# Fitting a nanobody to a plant phosphatase

A surface that mixes oily and charged side chains poses a chemical problem: a binder must cover the nonpolar groups without stranding charges away from water. Here that surface belongs to magnesium-dependent phosphatase 1 from flowering plants (Mesangiospermae), and the binder is a 118-residue nanobody. All structures and binding outcomes below come from computation, with no experimental data behind them.

Target sequence: MGDERVKAEALQILGLFQVLPRLVVFDLDYTLWPFYCECRSKRDSPSLFKHARGIMYALKEKGIDMAIASRSPTPDIARVFLDKLELQSMFVAQVTRNSVHLG

Starting nanobody: QVQLVESGGGLVQPGGSLRLSCVASGFTSSGYLDNWFRQAPGKEREFVAGVDSEDDDTYYADSVKGRFTVSRDDAKNTVYLQMNSLKPEDTGVYYCKRWGINSFKTLWGQGTQVTVSS

Backbone model:
């Protein structure tokens, strides 16, 4: 299953909305990726759930803003992982337990 | 519109078994992730187990590996959690959670109580 197939399906579903959302807010742990960040090392190589990237590409193509709201106690690890996955630029804001980061 | 309804909770003695069900109703498509979480009184919700709809990959918290099995039945749009060798620390309200293409947001069920007590 590829990111392009997921993106295409997500775009079809978005086309059914009469009014698109202006913002979609994601959690991280066990929503975008299958782990808790506080149980990982910054040296780890993270991976996403298989559907996550294609959905985010569809949202970006439609001009829908994306933000992260995470209760992780280790926002520094989360930011490193978003960088490694090349996702930092996808989000307009990152709200964590201890801080708010704007895009 | 998708709704998630959990069932199958109850009171069970240590060492016993329960099977939880999470039925999704309304429009659904492929490309979703179903997770089970639990919450004991006074604690935060914690991940228990999950399954990806596309390839049936499963994920387990360390505390339940070897005792719990998550599975799904596409025809019934249902996700199951088979819980064996239950311990008092497994007590809590169990929630199913879905994220995926249909809603672009996280959906939660109302929860089902599991109590493990002698």
């Amino acid at each position: 299953m590829g990111d392009e197939r997921v993106k295409a399906e997500a775009l079809q579903i978005l086309g059914l909305f009469q009014v698109l959302p202006r913002l979609v807010v994601f959690d991280l742990d066990y929503t975008l990726w299958p782990f808790y960040c506080e149980c990982r090392s910054k040296r780890d190589s993270p991976s996403l759930f298989k559907h996550a990237r294609g959905i985010m590409y569809a949202l970006k193509e439609k001009g829908i803003d994306m933000a992260i709201a995470s209760r992780s106690p280790t926002p520094d690890i989360a930011r490193v992982f978003l960088d490694k996955l090349e996702l930092q630029s996808m989000f307009v804001a990152q709200v964590t337990r201890n801080s708010v980061h704007l895009g | 519109q998708v709704q998630l309804v959990e069932s199958g909770g109850g009171l069970v003695q240590p060492g016993g078994s329960l099977r939880l069900s999470c039925v999704a109703s309304g429009f659904t498509s492929s490309g979703y992730l179903d997770n089970w979480f639990r919450q004991a009184p006074g604690k935060e919700r914690e991940f228990v187990a999950g399954v990806d709809s596309e390839d049936d990959d499963t994920y387990y918290a360390d505390s339940v590996k070897g005792r719990f099995t998550v599975s799904r039945d596409d025809a019934k749009n249902t996700v199951y959690l088979q819980m064996n060798s239950l311990k008092p620390e497994d007590t809590g309200v169990y929630y199913c959670k879905r994220w995926g293409i249909n809603s672009f947001k996280t959906l939660w069920g109302q929860g089902t109580q599991v109590t493990v007590s002698s």

Numbering is sequential along each chain, rather than by an antibody scheme. Every substitution is in the nanobody, whose binding loops are CDR1, CDR2 and CDR3. Each trial modifies the template, meaning the best design so far.

## Trial 1

Tryptophan 99 to phenylalanine alters a CDR3 residue that rests on target Phe26, Thr31, Leu32, Ala52 and Ile55. Here the substitution sharply lowers predicted binding. No reliable pose emerges, perhaps because the smaller ring underfills this patch in the starting design.

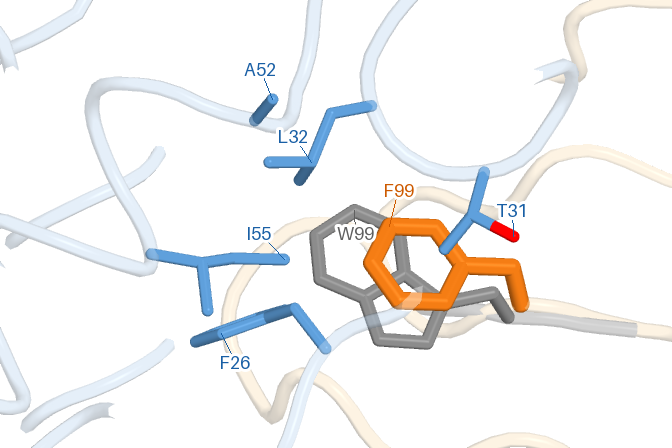
Tryptophan 99 to phenylalanine, overlaid on the template pose near Phe26, Thr31 and Ile55, with the old side chain gray, the new orange and target residues blue. Dashes in these pictures mark polar contacts in a single prediction; some don't hold up in repeat predictions, and the text doesn't count them.

## Trial 2

Serine 29 to tyrosine (CDR1) comes with isoleucine 101 to valine (CDR3). Ser29 grazes target Glu9 and Ile13, while Ile101 lies against Val6, Glu9, Ala10, Ile13 and Ile55. The variant is predicted to bind far less strongly than the template. Its placement is uncertain; shortening Ile101 may cost nonpolar contact, but the effects cannot be separated.

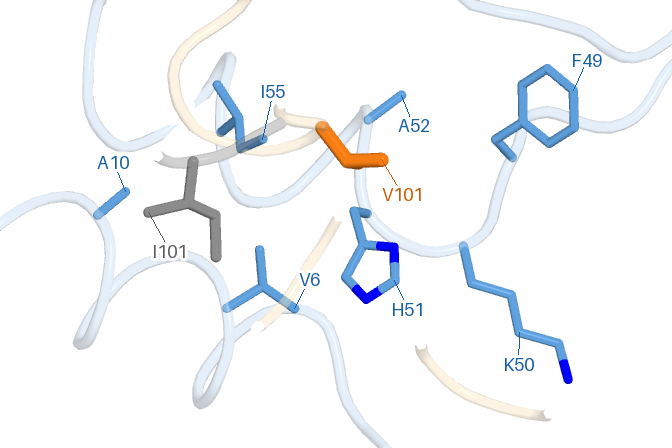
Isoleucine 101 to valine, overlaid on the template pose near target Val6, Ala10 and Ile55.

## Trial 3

Serine 103 to tyrosine changes a CDR3 residue with no lasting target contact. The prediction is likely a wash. Tyr103 also finds no steady partner, which probably explains the indifference.

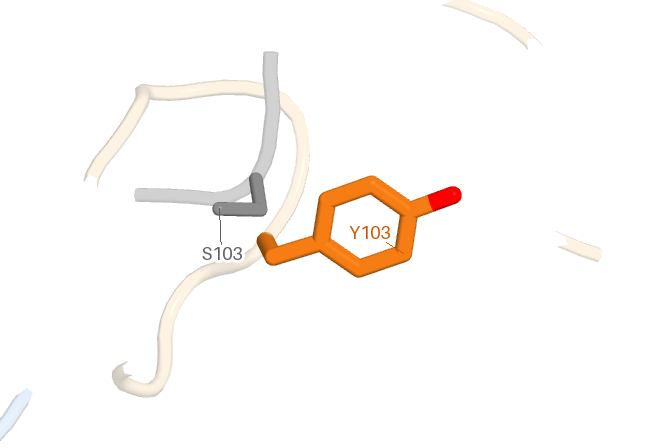
Serine 103 to tyrosine, with no target residue near enough to draw.

## Trial 4

Asparagine 102 to phenylalanine replaces a CDR3 residue that only brushes target Ile13. Here modelled binding falls steeply. No dependable pose results, and the slight original contact does not explain why.

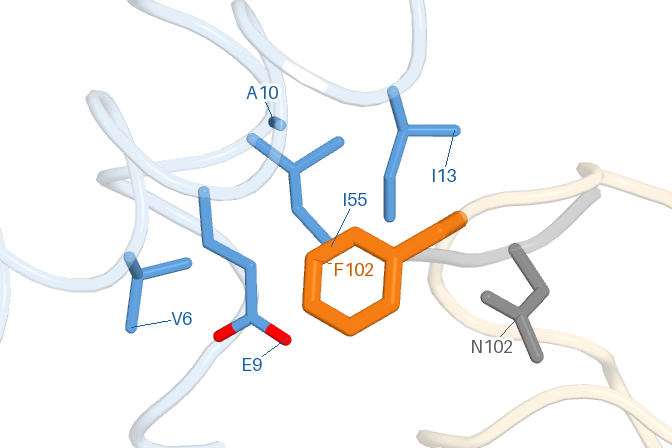
Asparagine 102 to phenylalanine, with target Glu9, Ala10 and Ile13.

## Trial 5

Leucine 33 to phenylalanine and asparagine 35 to tryptophan (CDR1) join phenylalanine 104 to methionine (CDR3). Leu33 touches target Phe49, Asn35 hydrogen-bonds to the target's Tyr30 backbone, and Phe104 covers Ile13, Leu14, Ile55 and Leu59. This variant seems, by calculation, to bind much more weakly. It has no settled pose; crowding from the larger CDR1 residues is one possibility.

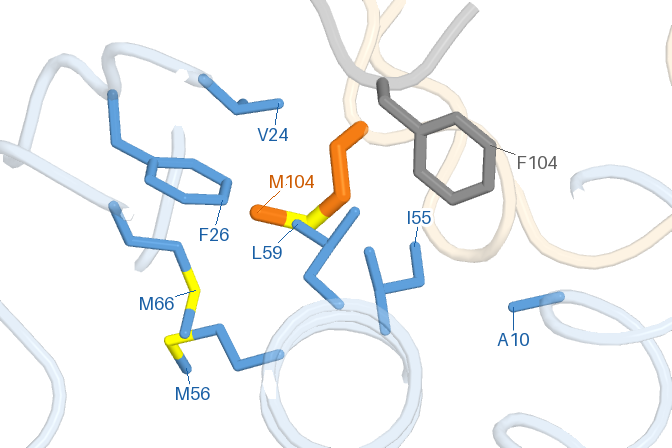
Phenylalanine 104 to methionine, overlaid on the template pose near target Val24, Ile55 and Leu59.

## Trial 6

Phenylalanine 104 to tyrosine adds a hydroxyl to the ring facing target Ile13, Leu14, Ile55 and Leu59. It is likely a large setback for predicted binding. The complex cannot be placed reliably, plausibly because these nonpolar neighbours offer the hydroxyl no partner.

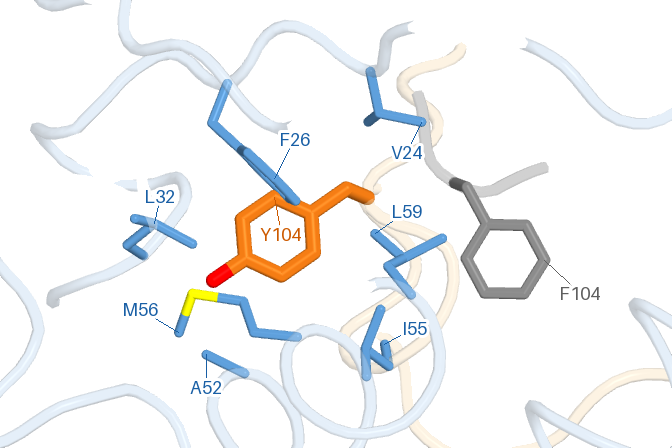
Phenylalanine 104 to tyrosine, overlaid on the template pose near target Phe26, Ile55 and Leu59.

## Trial 7

Serine 29 to phenylalanine and serine 30 to glycine accompany glutamate 54 to aspartate (CDR2). Ser29 skims target Glu9 and Ile13, and Ser30 hydrogen-bonds to Glu9. Glu54 forms a salt bridge with target Arg5 and both touches and hydrogen-bonds to His51. Here computed binding drops heavily, leaving the pose unresolved. Glycine may loosen CDR1, or aspartate may hold its charge short of a partner.

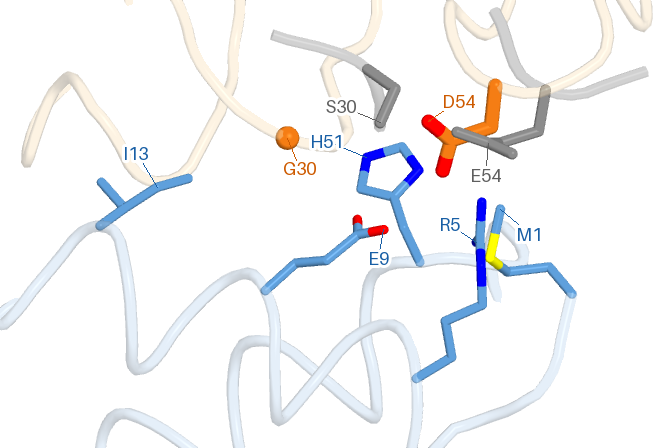
Glutamate 54 to aspartate and serine 30 to glycine, with target Arg5, Glu9 and His51.

## Trial 8

Glycine 31 to arginine and tyrosine 32 to phenylalanine change CDR1 residues that graze target His51. Phenylalanine 104 to isoleucine changes the contact with target Ile13, Leu14, Ile55 and Leu59. The variant is expected to bind about as strongly as the template.

Arg31 lies against target Val6, Glu9 and His51, pairing with Glu9 but approaching the like-charged Arg5. Phe32 still grazes His51, and Ile104 meets Leu14, Phe17, Pro21 and Leu59. The nanobody's Ser30 and Glu54 lose their hydrogen bonds, so gains and losses may cancel.

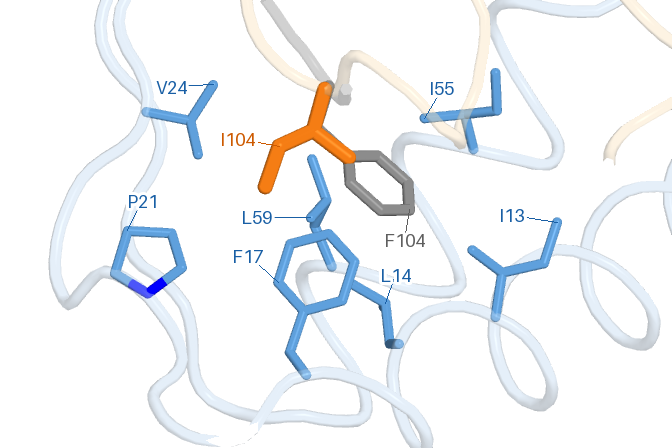
Phenylalanine 104 to isoleucine, with target Leu14, Phe17, Pro21 and Leu59.

## Trial 9

Glycine 31 to leucine, isoleucine 101 to tryptophan and phenylalanine 104 to valine come together. Gly31 is barely within reach of target His51, while Ile101 and Phe104 share the surface around target Ile13 and Ile55. The set is likely a severe setback in modelled binding. No trustworthy pose forms, perhaps because redistributing bulk spoils the fit of CDR3.

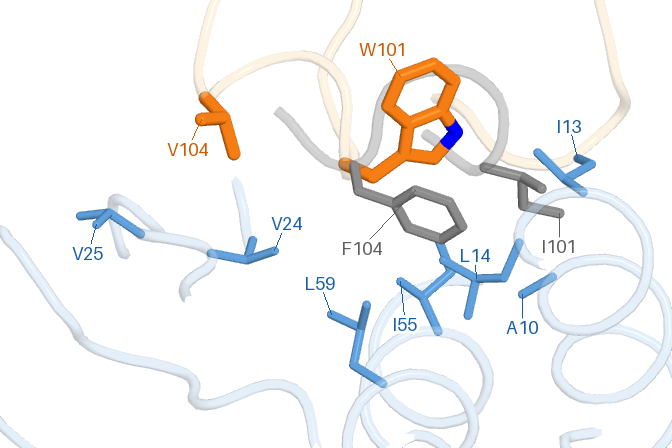
Isoleucine 101 to tryptophan and phenylalanine 104 to valine, overlaid on the template pose near target Ile13 and Ile55.

## Trial 10

Serine 29 to phenylalanine is paired with glutamate 54 to leucine. Ser29 lightly touches target Glu9 and Ile13, and Glu54 engages Arg5 and His51. Here the pair raises predicted binding and becomes the template.

Phe29 rests on target Ile13 and Leu54 on Val6 and His51, while the nanobody's Ile101 leaves Ile55. Nonpolar burial may outweigh the lost salt bridge, which water can weaken anyway. Phe29 also appears in trial 7, so it is no guarantee of a gain.

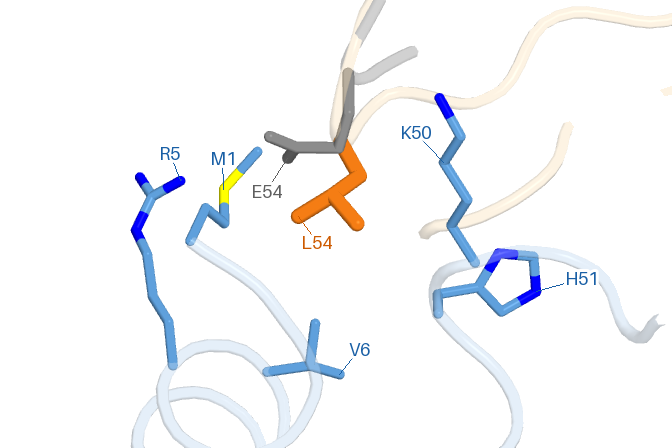
Glutamate 54 to leucine, with target Arg5, Val6 and His51.

## Trial 11

Isoleucine 101 to threonine comes with asparagine 102 to aspartate. Ile101 now sits on target Ile13, Leu14 and Leu59, and Asn102 brushes Phe17. The variant is computed to bind far more weakly than the template. Its pose is unreliable, possibly because threonine brings a hydroxyl into an oily patch.

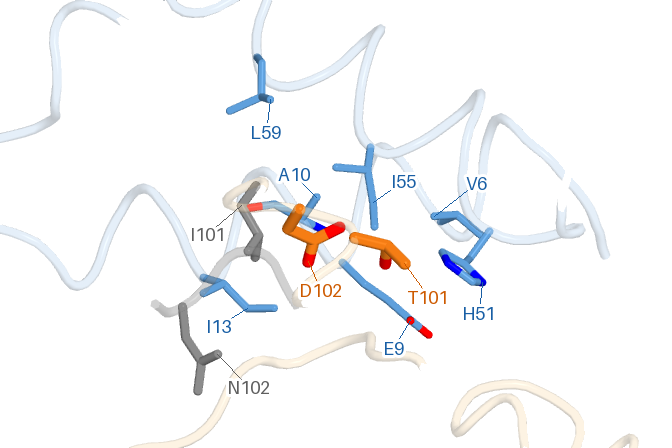
Isoleucine 101 to threonine and asparagine 102 to aspartate, overlaid on the template pose near target Ile13 and Leu59.

## Trial 12

Aspartate 55 to leucine and aspartate 57 to tryptophan (CDR2) join isoleucine 101 to leucine. Both aspartates pair with target Lys50, and Ile101 contacts Ile13, Leu14 and Leu59. This is likely a major setback in predicted affinity. No stable placement appears. Lys50 loses its acidic partners, though the altered branching at 101 could also matter.

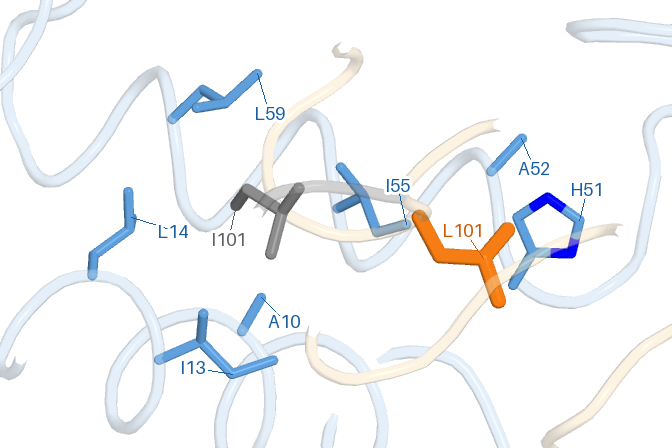
Isoleucine 101 to leucine, overlaid on the template pose near target Ile13, Leu14 and Leu59.

## Trial 13

Phenylalanine 29 to valine shrinks a side chain resting on target Ile13. Here predicted binding holds steady, and the template keeps Phe29. Val29 still reaches Ile13, suggesting that this contact needs no ring.

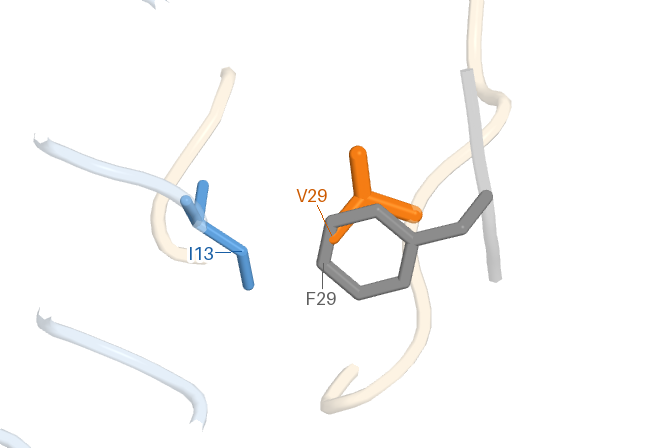
Phenylalanine 29 to valine, beside target Ile13.

## Trial 14

Asparagine 102 to glutamate lengthens a residue that just reaches target Phe17. The variant is predicted to bind more strongly and becomes the template. Glu102 lies against Phe17; elsewhere, the nanobody's Phe29 gains target Leu16 and its Asp52 hydrogen-bonds to the Lys50 backbone. With no salt bridge at 102, reach probably matters more than charge.

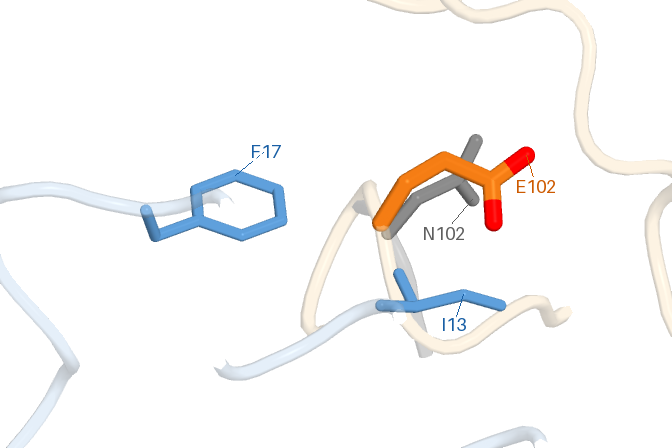
Asparagine 102 to glutamate, with target Ile13 and Phe17.

## Trial 15

Asparagine 35 to leucine accompanies tryptophan 99 to phenylalanine. Asn35 hydrogen-bonds to the target's Tyr30 backbone, and Trp99 touches Phe26, Thr31 and Ile55. The pair is likely a wash for computed binding and is not kept.

Leu35 leans on target Tyr30, and Phe99 meets Val24, Phe26 and Ile55. The nanobody's Leu54 gains His51, but its Leu33 leaves Thr31 and its Asp52 loses hydrogen bonds. Given trial 1, tolerance of Phe99 apparently depends on the surrounding residues.

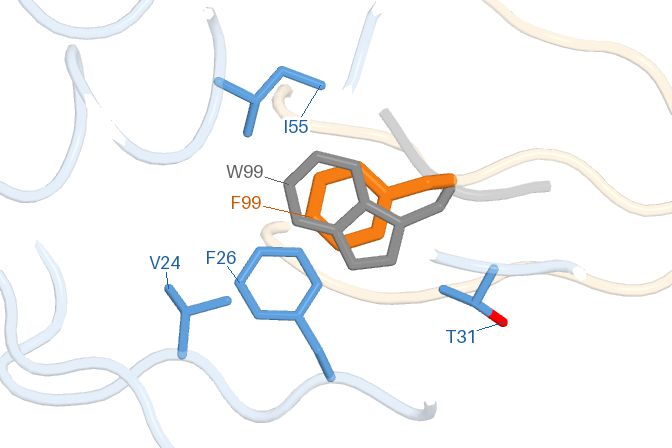
Tryptophan 99 to phenylalanine, with target Val24, Phe26 and Ile55.

## Trial 16

Tyrosine 32 to phenylalanine, aspartate 52 to tryptophan (CDR2) and glutamate 102 to phenylalanine are combined. Tyr32 touches target His51 and Ile55, Asp52 hydrogen-bonds to His51 and the Lys50 backbone, and Glu102 rests on Phe17. Here modelled binding rises, and the variant becomes the template.

The pose shifts. Phe32 covers target Ile13 and Ile55, Trp52 spans Phe49, His51 and Ile55 while hydrogen-bonding to His51, and Phe102 meets Phe17 and Pro21. The nanobody's Leu54 gains Glu9 and Ala10. Broader burial seems to outweigh contacts lost by its Phe29 and Leu33, and the approach of its framework Glu44 to target Glu38. No single substitution can take credit, and Phe102 sits in a different setting from trial 4.

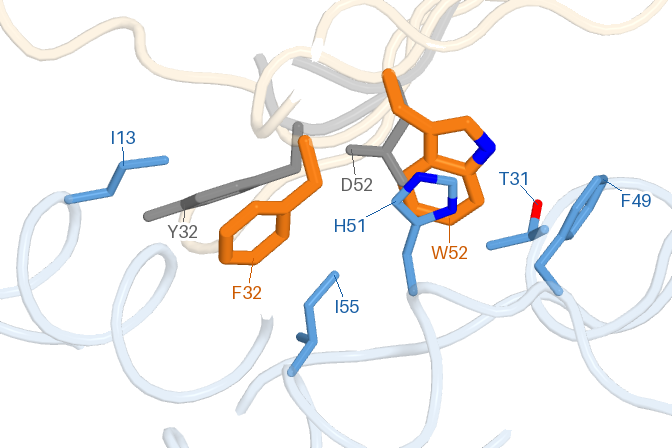
Tyrosine 32 to phenylalanine and aspartate 52 to tryptophan near target Ile13, Phe49, His51 and Ile55, with the old binder overlaid on the new pose.

## Trial 17

Tryptophan 52 to tyrosine comes with phenylalanine 102 to tryptophan. Trp52 engages target Phe49, His51 and Ile55, and Phe102 touches Phe17 and Pro21. The variant is expected to bind far less strongly than the template.

Tyr52 keeps Phe49 and His51 but loses Ile55 and the hydrogen bond. Trp102 trades Pro21 for Ile13 and Leu16, and the nanobody's Leu54 leaves Ala10 and Ile13. Despite new contacts elsewhere, ring shape appears important at one or both positions.

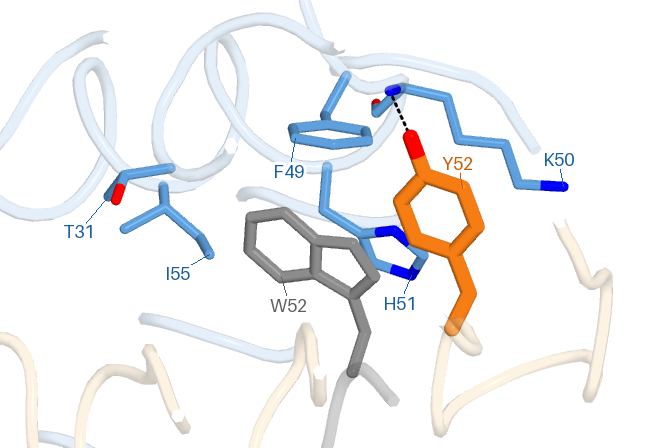
Tryptophan 52 to tyrosine, with target Phe49, His51 and Ile55.

## Trial 18

Aspartate 55 to phenylalanine and tyrosine 59 to glutamine (CDR2) join lysine 97 to arginine (CDR3). Asp55 touches target Met1, pairs with Lys50 and hydrogen-bonds to His51; Tyr59 rests on Phe49; Lys97 pairs with Asp27. The set is likely a large setback for predicted binding.

Phe55 contacts target Met1, Val6, Glu9 and His51, and Gln59 retains Phe49. Arg97 keeps Asp27 and adds hydrogen bonds to Thr31 and the Tyr30 backbone. These additions may not repay the lost Lys50 salt bridge, nor the losses between nanobody Asn35, Phe47 and Trp99 and target Tyr30, Tyr36 and Ile55, respectively.

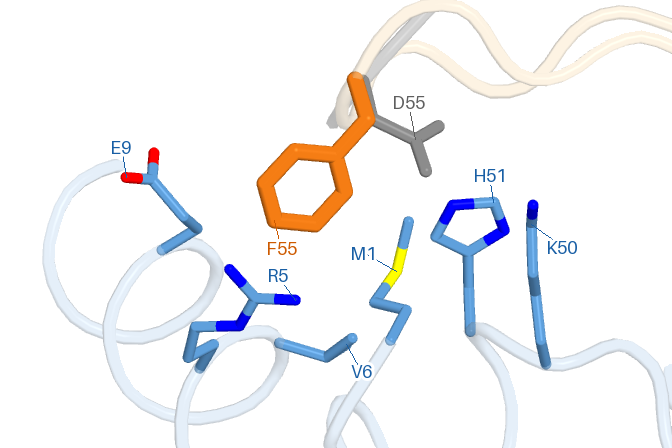
Aspartate 55 to phenylalanine, with target Met1, Val6, Lys50 and His51.

## The resulting design

The best design comes from trial 16 and carries Phe29, Phe32, Trp52, Leu54 and Phe102. It has a confidently modelled interface and is predicted to bind far better than the starting nanobody.

Final sequence: QVQLVESGGGLVQPGGSLRLSCVASGFTFSGFLDNWFRQAPGKEREFVAGVWSLDDDTYYADSVKGRFTVSRDDAKNTVYLQMNSLKPEDTGVYYCKRWGIFSFKTLWGQGTQVTVSS

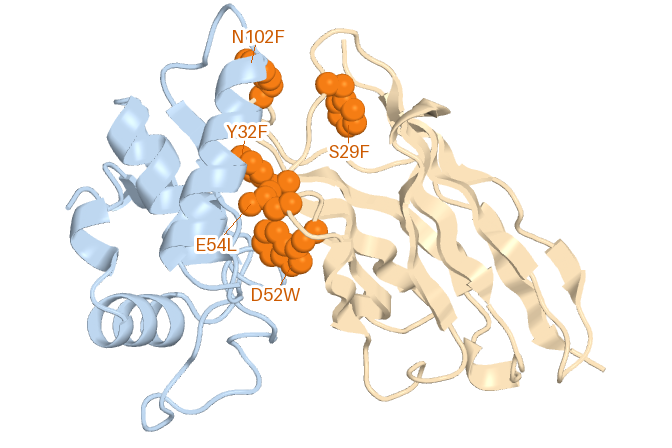
The final complex, with the target pale blue, the nanobody pale orange and side chains that differ from the start as orange spheres.

## What this target wants

The predictions favor nonpolar cover over the target's helices: Phe32 on Ile13 and Ile55, Leu54 across Val6, Ala10, Ile13 and Ile55, and Trp52 on Phe49, His51 and Ile55. In CDR3 they favor Trp99 against target Phe26, Thr31 and Ile55, Ile101 against Leu14, Phe17, Pro21 and Val24, and Phe102 against Phe17 and Pro21.

Polar anchors complete the modelled interface. Nanobody Asp55 and Asp57 pair with target Lys50, Lys97 pairs with Asp27, and Asn35 bonds to the Tyr30 backbone. Framework Phe47 adds contact with target Tyr30 and Tyr36.

The predictions discourage replacing Ile101 or Asp55, although these are only ever changed alongside other residues. They also discourage a hydroxyl at 104 in the starting design, while extra bulk at 103 brings no gain. Choices at 99 and 102 depend on context, so a substitution is worth testing again once its neighbours change.